Side-chain swaps in a minibinder against a phage gp6-like connector protein

The binder covered a largely helical surface of the phage gp6-like head-tail connector protein, where leucines and tyrosines lay beside a cluster of prolines and a few charged residues. All structures and outcomes here were computed, and none of the predicted effects on binding was tested experimentally.

Target sequence: MYVNLQQLKKHLNIDSSFHEDDEYLCDLEQAAELAVERHIDDKLENILIASGRTTLPPPLVQSILILTANLYANRESIAFSSHTELPYSLTYLLDLYKNYSKKFTGGKEKVQQ

Starting binder, 80 residues: SNEDFKGMTPKQKKTYRLVFSLFSMAIAYALETFADSKEKKLFFIDRAEDKVEEFSKDQNMKMNALLALIRKAKAEVEAQ

The two are predicted to dock like this:
Amino acid sequence: MYVNLQQLKKHLNIDSSFHEDDEYLCDLEQAAELAVERHIDDKLENILIASGRTTLPPPLVQSILILTANLYANRESIAFSSHTELPYSLTYLLDLYKNYSKKFTGGKEKVQQ
Amino acid sequence: SNEDFKGMTPKQKKTYRLVFSLFSMAIAYALETFADSKEKKLFFIDRAEDKVEEFSKDQNMKMNALLALIRKAKAEVEAQ
């Protein structure tokens, strides 16, 4: 879980002492991570390895936060698989990270030009 | 960024600020991460320019301030 509960609650304006949705928020964050990985066709773990960093790129952290918040706000009319929950701007941003870790292994450059 | 705002609804302004913030952050991070590779910097910056242009066209939303920022970053890297 690359985005912890403290970050999620801060982003959602949920009091840090409110614990009733903790398990649900974790489930949504895991779903958001999988949706991001599916869109970029890469594993978040591999992005950390390729970048030599211990924390995700800030734009990916924001994407996970935004998607998790969207799922949380829309839980009574859930249509996660409908792709309307993924903000349009996120798809363009996430495309920057498409196959990110593969780009830096073995010198594969032809996909990009 | 001021001229891009002209005639936008509140929803469009919110989207514009989000896109501007996210792409600016992505460029800054890429420049930091690829500090020793001009080629990798330019690859990421070119991709960012393409995606912002595509977004601007698809949304019929002027992104001239963000594109100017990206192109300035490209020129600075090319001069390295």
């Amino acid at each position: 879980m690359y985005v912890n509960l403290q970050q999620l609650k801060k982003h959602l304006n949920i009091d840090s002492s409110f614990h009733e949705d903790d398990e649900y928020l974790c489930d949504l964050e895991q779903a958001a991570e999988l949706a991001v990985e599916r869109h970029i066709d890469d594993k978040l773990e591999n992005i950390l390895i390729a970048s030599g960093r211990t924390t995700l790129p800030p734009p990916l952290v924001q994407s996970i936060l935004i998607l998790t918040a969207n799922l949380y706000a829309n839980r009574e009319s859930i249509a996660f698989s409908s792709h309307t929950e993924l903000p349009y701007s996120l798809t363009y941003l996430l495309d920057l990270y498409k196959n990110y870790s593969k780009k830096f292994t073995g010198g594969k450059e032809k996909v990009q030009q | 960024s001021n001229e891009d705002f002209k005639g936008m609804t509140p929803k469009q302004k919110k989207t514009y600020r989000l896109v501007f913030s996210l792409f600016s952050m992505a460029i800054a991070y890429a420049l930091e991460t690829f500090a020793d590779s001009k080629e990798k910097k330019l690859f990421f910056i070119d991709r960012a320019e393409d995606k912002v242009e595509e977004f601007s066209k698809d949304q019929n939303m002027k992104m001239n301030a963000l594109l100017a920022l990206i192109r300035k970053a490209k020129a600075e890297v090319e001069a390295q």

The binder's first helix lay across target Pro57, Pro58 and Pro59 and reached Leu93, while its second followed target Tyr92, Asp95 and Leu96. Each step altered the best design so far, the incumbent, and was compared with it.

Step 1 made Y29D in the first helix, where the tyrosine had rested on target Pro57 and Pro58. The calculation strongly favored the swap, and this design became the incumbent. Binder Asp29 kept both proline contacts and added a salt bridge to target Arg53, a charge pairing that probably explained the gain.

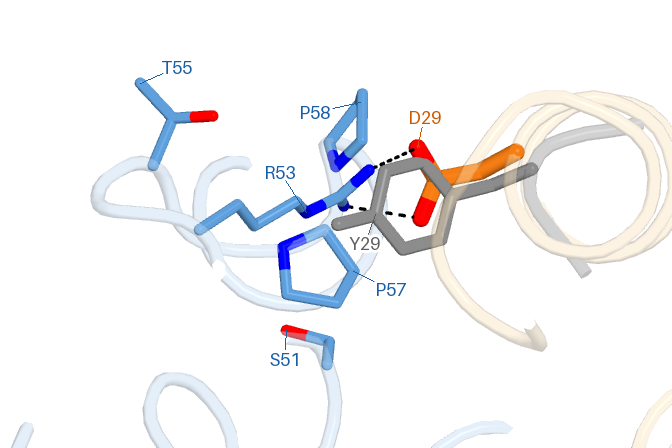
Y29D is shown with the old side chain gray, the new one orange and target residues, including Arg53, Pro57 and Pro58, blue. These views use one predicted model apiece and draw its polar contacts as dashes; the text follows the consensus of the predictions, so the two can differ.

Step 2, D29Q/F44V/R47K, replaced that aspartate and two second-helix residues: Phe44, which touched target Leu96 and Tyr97, and Arg47, which hydrogen-bonded to the target backbone at Asp95, Leu96 and Lys98. The combination was disfavored. Glutamine offered Arg53 only a hydrogen bond, valine scarcely reached the target, and lysine lost the backbone bond to Leu96. Any of these losses could have contributed.

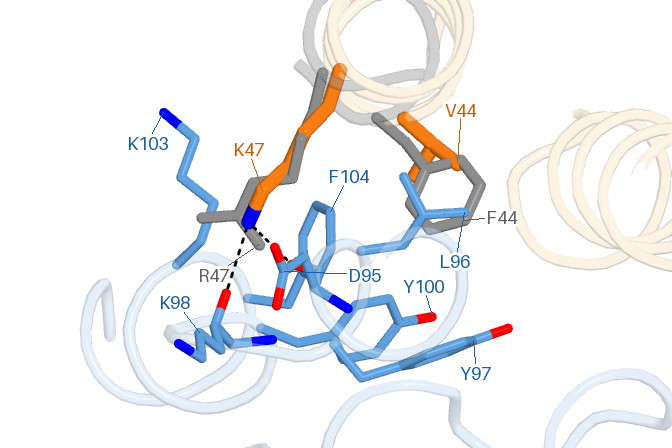
R47K and F44V appear beside target Asp95, Leu96, Tyr97 and Lys98.

Step 3, F5E, changed a loop phenylalanine that had no lasting contact with the target. The calculation was indifferent, and the incumbent stayed. Glutamate also remained clear of the interface, presumably why it mattered little.

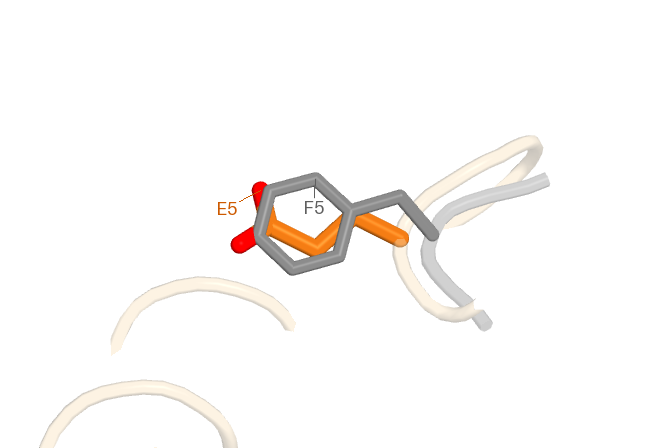
F5E is shown with no target residue near enough to draw.

In step 4, M25E replaced a first-helix methionine lying against target Pro58 and Pro59. Neither version was preferred, so methionine remained. Glutamate only grazed the prolines, suggesting that this packing was dispensable or offset by new contacts elsewhere.

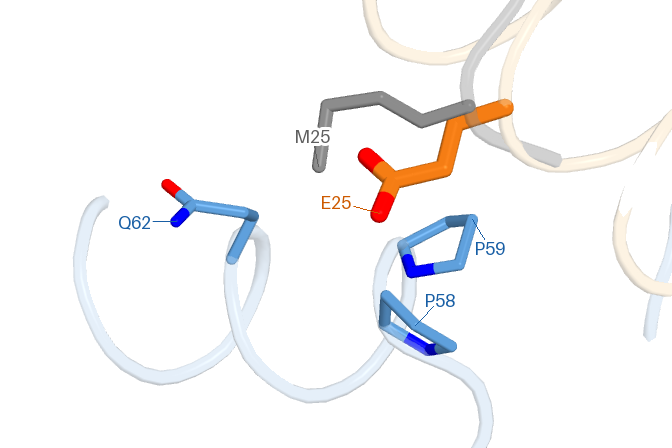
M25E is drawn with target Pro58, Pro59 and Gln62.

Step 5 combined E39M/R47Y/E54Y in the second helix. Binder Glu39 had no regular partner, Arg47 held the target backbone, and Glu54 leaned on target Tyr92. The calculation disfavored the set. Met39 stayed free and Tyr54 still met Tyr92, while Tyr47 kept only the Asp95 backbone bond and added a hydrogen bond to target Lys103. Losing arginine's multiple hydrogen-bond donors was a plausible cost, though not an isolated one.

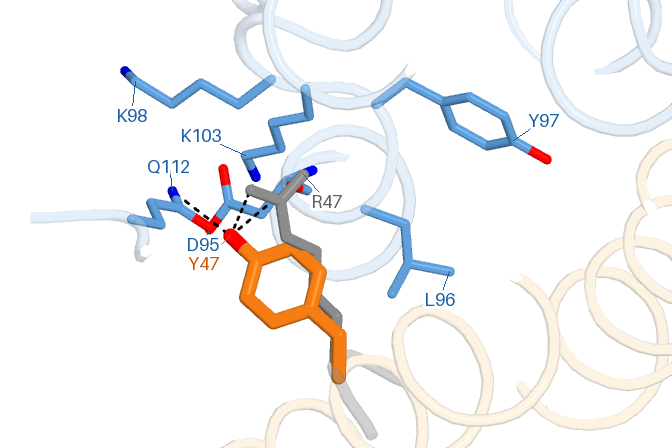
R47Y appears with target Asp95, Leu96, Lys98 and Lys103.

Step 6, F34K, exchanged a first-helix ring that touched target Ile47, Ser51, Arg53, Pro57, Tyr97 and Tyr100. The variant came out about level and was not kept. Lysine found no steady partner, so the contacts did not explain why the loss was tolerated.

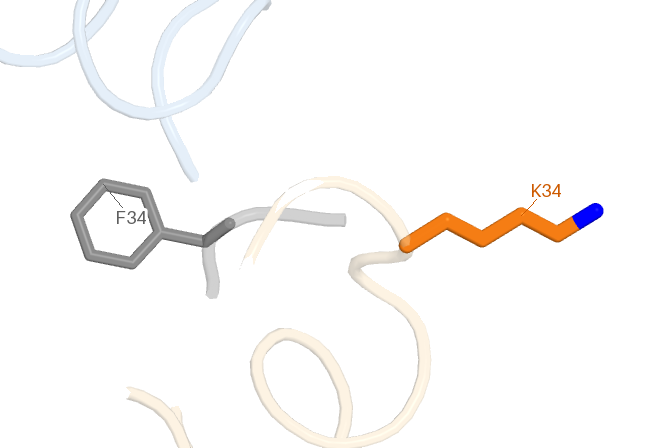
F34K is shown with the old binder laid onto the new pose and no target residue in range.

Step 7 made A48W in the second helix, where alanine just brushed target Leu96. This was heavily disfavored. Tryptophan did pack against Leu96, and the contacts gave no clear cause, although its bulk may have crowded a closely fitted part of the interface.

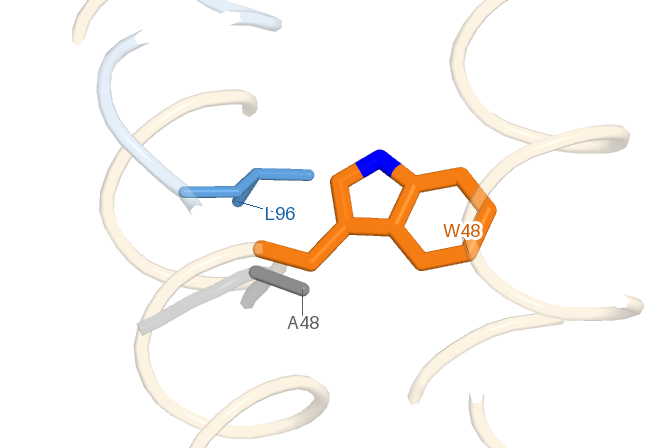
A48W is drawn beside target Leu96.

Step 8 was F23S/D29Y/K51D. Binder Phe23 had packed against target Tyr92, Leu93 and Leu96, while Asp29 and Lys51 formed salt bridges with target Arg53 and Asp95, respectively. The calculation strongly disfavored the variant and could not place it reliably. Removing a hydrophobic ring and both charge pairs probably cost too much, but the individual shares were unknown.

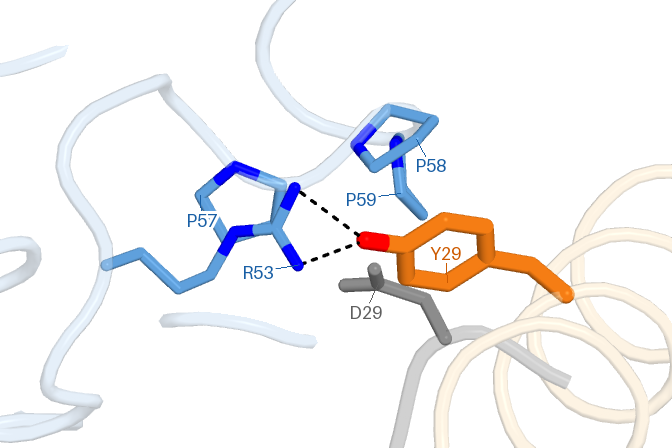
D29Y appears with target Arg53, Pro57, Pro58 and Pro59.

Step 9, D29P/R47E/E54P, replaced the binder's partners for target Arg53, the backbone around Leu96, and Tyr92. It was disfavored by a wide margin, and no dependable bound arrangement emerged. Prolines may have disrupted both helices, and glutamate could not donate hydrogen bonds to backbone carbonyls as arginine could.

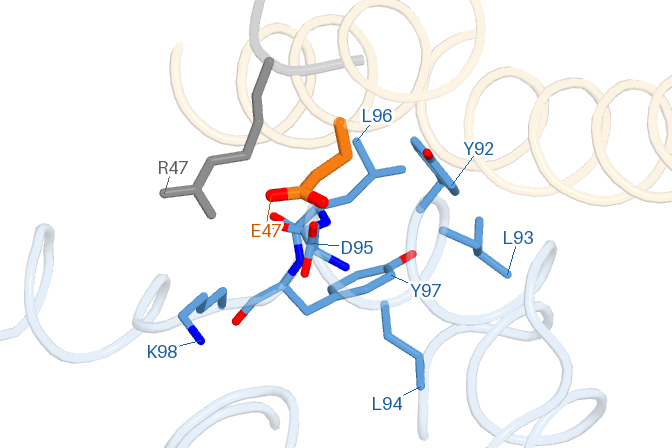
R47E is shown near target Asp95, Leu96 and Lys98, with the variant laid onto the earlier design's pose.

In step 10, V19T altered a first-helix valine in light contact with target Ser89. The calculation showed no preference, and valine stayed. Threonine hydrogen-bonded to Ser89, perhaps merely replacing bonds that both hydroxyls could make with water.

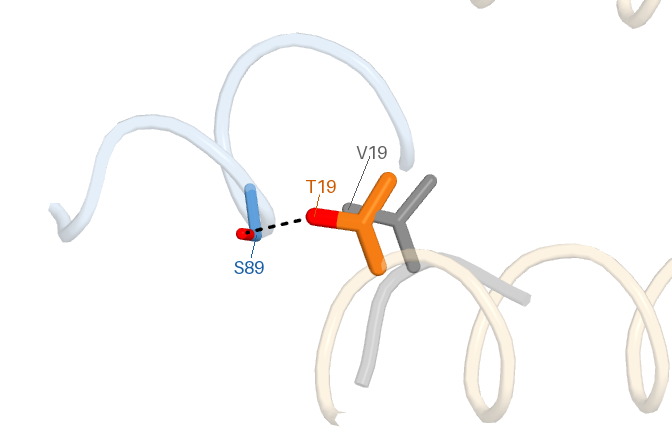
V19T is drawn next to target Ser89.

Step 11, Q59N, shortened a second-helix glutamine resting on target Tyr88. The result was essentially a tie, leaving the incumbent in place. Asparagine only skimmed target Tyr88 and Tyr92, suggesting that the original contact contributed little.

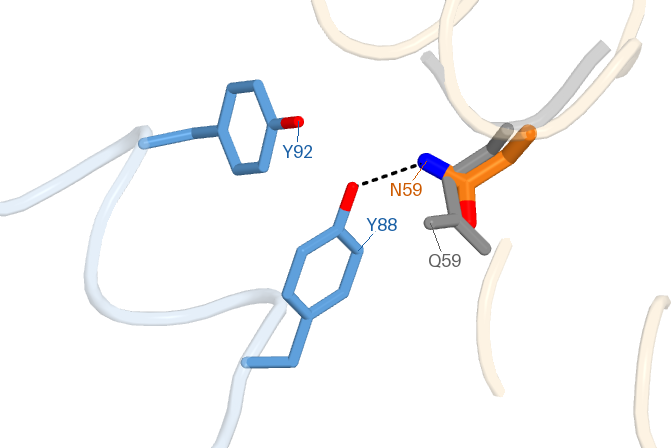
Q59N appears alongside target Tyr88 and Tyr92.

Step 12 made M25R/F34I/A35I. Binder Met25 had touched target Pro58 and Pro59, Phe34 a broad patch including Tyr97 and Tyr100, and the loop residue Ala35 just the edge of Tyr100. The set was neither favored nor disfavored and was dropped. Arginine made glancing contacts and neither isoleucine engaged, but new contacts from binder Lys40 and Phe44 to target Phe104 may have compensated.

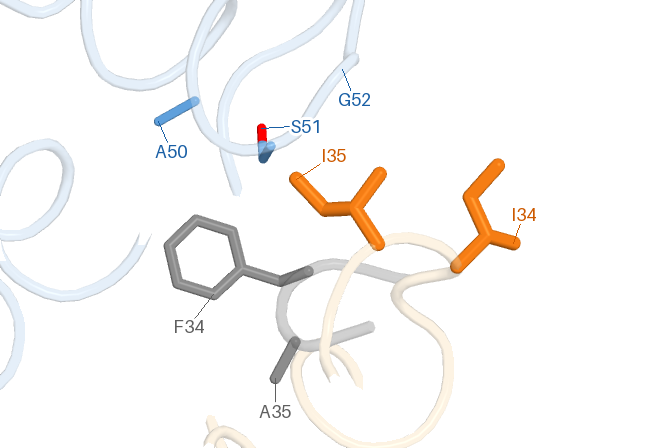
F34I and A35I are shown near target Ala50, Ser51 and Gly52, with the old binder laid onto the new pose.

Step 13, L18Y, replaced a first-helix leucine that grazed target Ile66 and Ser89. It was favored by the calculation and joined Y29D in the incumbent. Tyrosine packed against target Gln62, so its longer reach may have helped, although some packing elsewhere was lost.

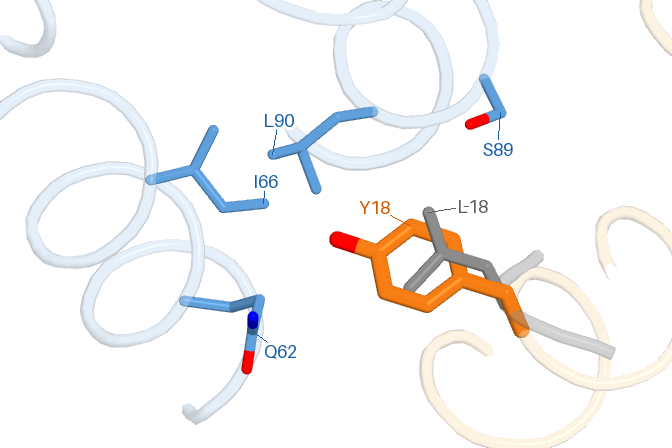
L18Y is drawn with target Gln62, Ile66, Ser89 and Leu90.

Step 14 applied F5E/Y18L/E39D. Binder Phe5 lay off the interface, Tyr18 touched target Gln62, and Glu39 now touched target Phe104. The calculation favored this variant, making it the incumbent. The restored Leu18 packed against target Ile66, while Glu5 and Asp39 had no steady partners. The contacts left the gain unexplained, and no single swap could be credited: F5E alone had been neutral, tyrosine had earlier beaten leucine, and E39D was not tried alone.

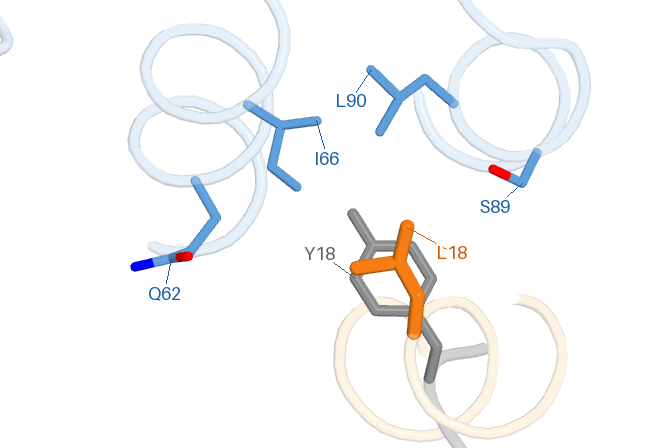
Y18L is drawn with target Gln62, Ile66, Ser89 and Leu90.

Step 15 made A65T in the third helix, at an alanine that did not engage the target. It made no appreciable difference and was not retained. Threonine likewise found no partner, consistent with a position outside the interface.

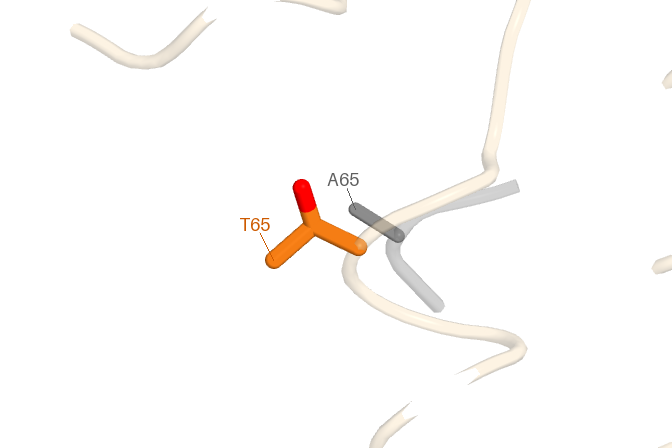
A65T is shown with no target residue close enough to include.

In step 16, F55Y added a hydroxyl to a second-helix ring lying against target Ser89 and Tyr92. The calculation rated the two about equally, and phenylalanine stayed. Tyrosine kept the same contacts, so the shared ring seemed to do the work.

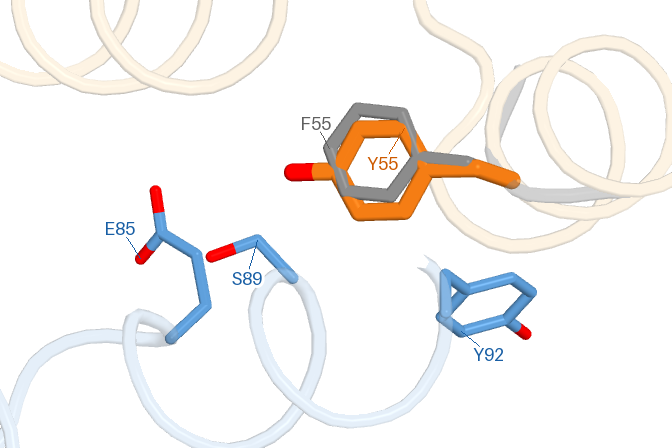
F55Y appears with target Glu85, Ser89 and Tyr92, with the old binder laid onto the new pose.

Step 17, D29S, replaced the aspartate that paired with target Arg53 and rested on Pro57 and Pro58. The swap was disfavored. Serine hardly reached these residues, and although binder Glu32 formed its own salt bridge to Arg53, that apparently could not substitute for charge and packing together at position 29.

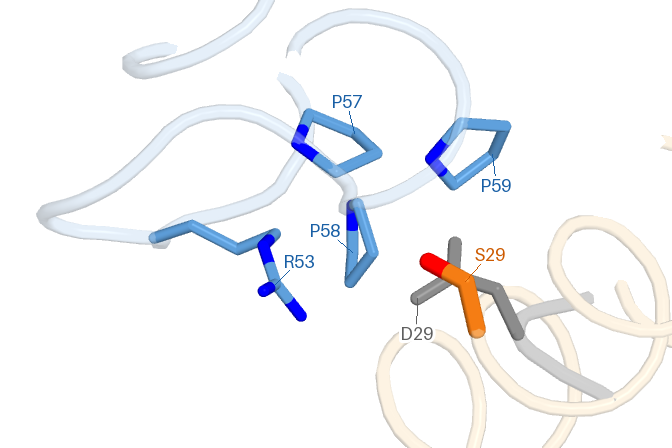
D29S is shown with target Arg53, Pro57, Pro58 and Pro59.

Step 18 tried Q59N on the newer incumbent, whose glutamine only brushed target Tyr88. Once more the calculation leaned neither way, and glutamine remained. Asparagine lightly touched target Tyr88 and Tyr92, probably trading one marginal contact for another.

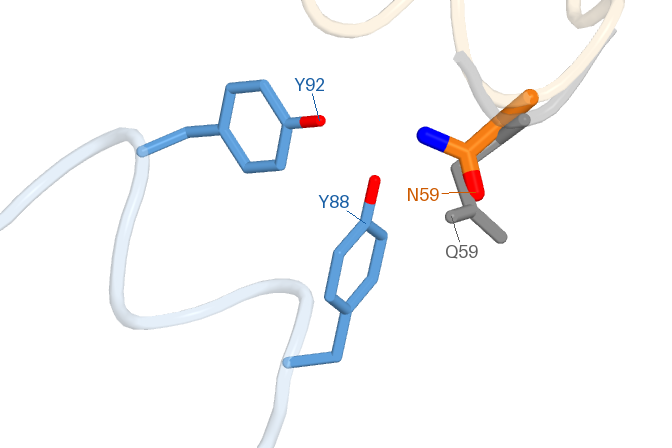
Q59N is drawn beside target Tyr88 and Tyr92.

The best design overall came from step 14 and differed from the start by F5E/Y29D/E39D. The calculation strongly favored it over the start and predicted its interface with confidence.

Final binder: SNEDEKGMTPKQKKTYRLVFSLFSMAIADALETFADSKDKKLFFIDRAEDKVEEFSKDQNMKMNALLALIRKAKAEVEAQ

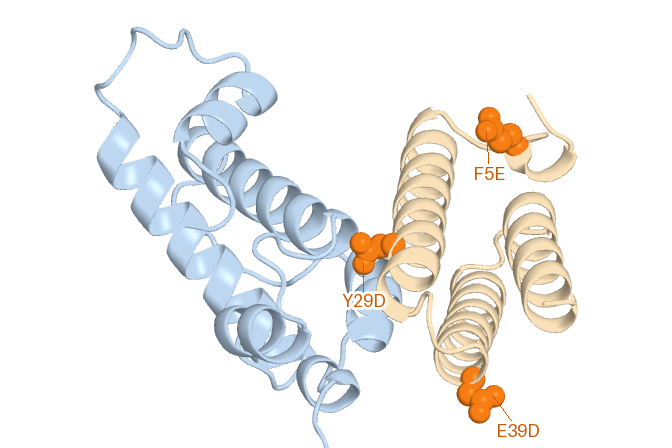
The whole final complex is shown with the target pale blue, the binder pale orange and the side chains that differ from the start as orange spheres.

Against this target, the predictions most clearly favored aspartate at binder position 29, where it met target Arg53 while still touching the prolines. The modeled hydrophobic center used binder Leu22, Phe23 and Phe44 against the target stretch from Tyr92 to Tyr100, with either phenylalanine or tyrosine at position 55. Around it, binder Arg47 bonded to the target backbone, Lys51 paired with target Asp95, and Asp58 hydrogen-bonded to target Tyr92. Of these central and surrounding positions, only 55 was varied alone, so the case for the others rested on contacts and, for some, combined swaps.

Binder position 18 accepted leucine or tyrosine, and positions 5, 19, 25, 34, 59 and 65 tolerated the swaps tried. The predictions favored keeping position 48 small and avoiding uncharged replacements for Asp29. They also went against combinations that shrank the central aromatic residues, replaced Arg47, reversed the charge at position 51 or put prolines into the contacting helices.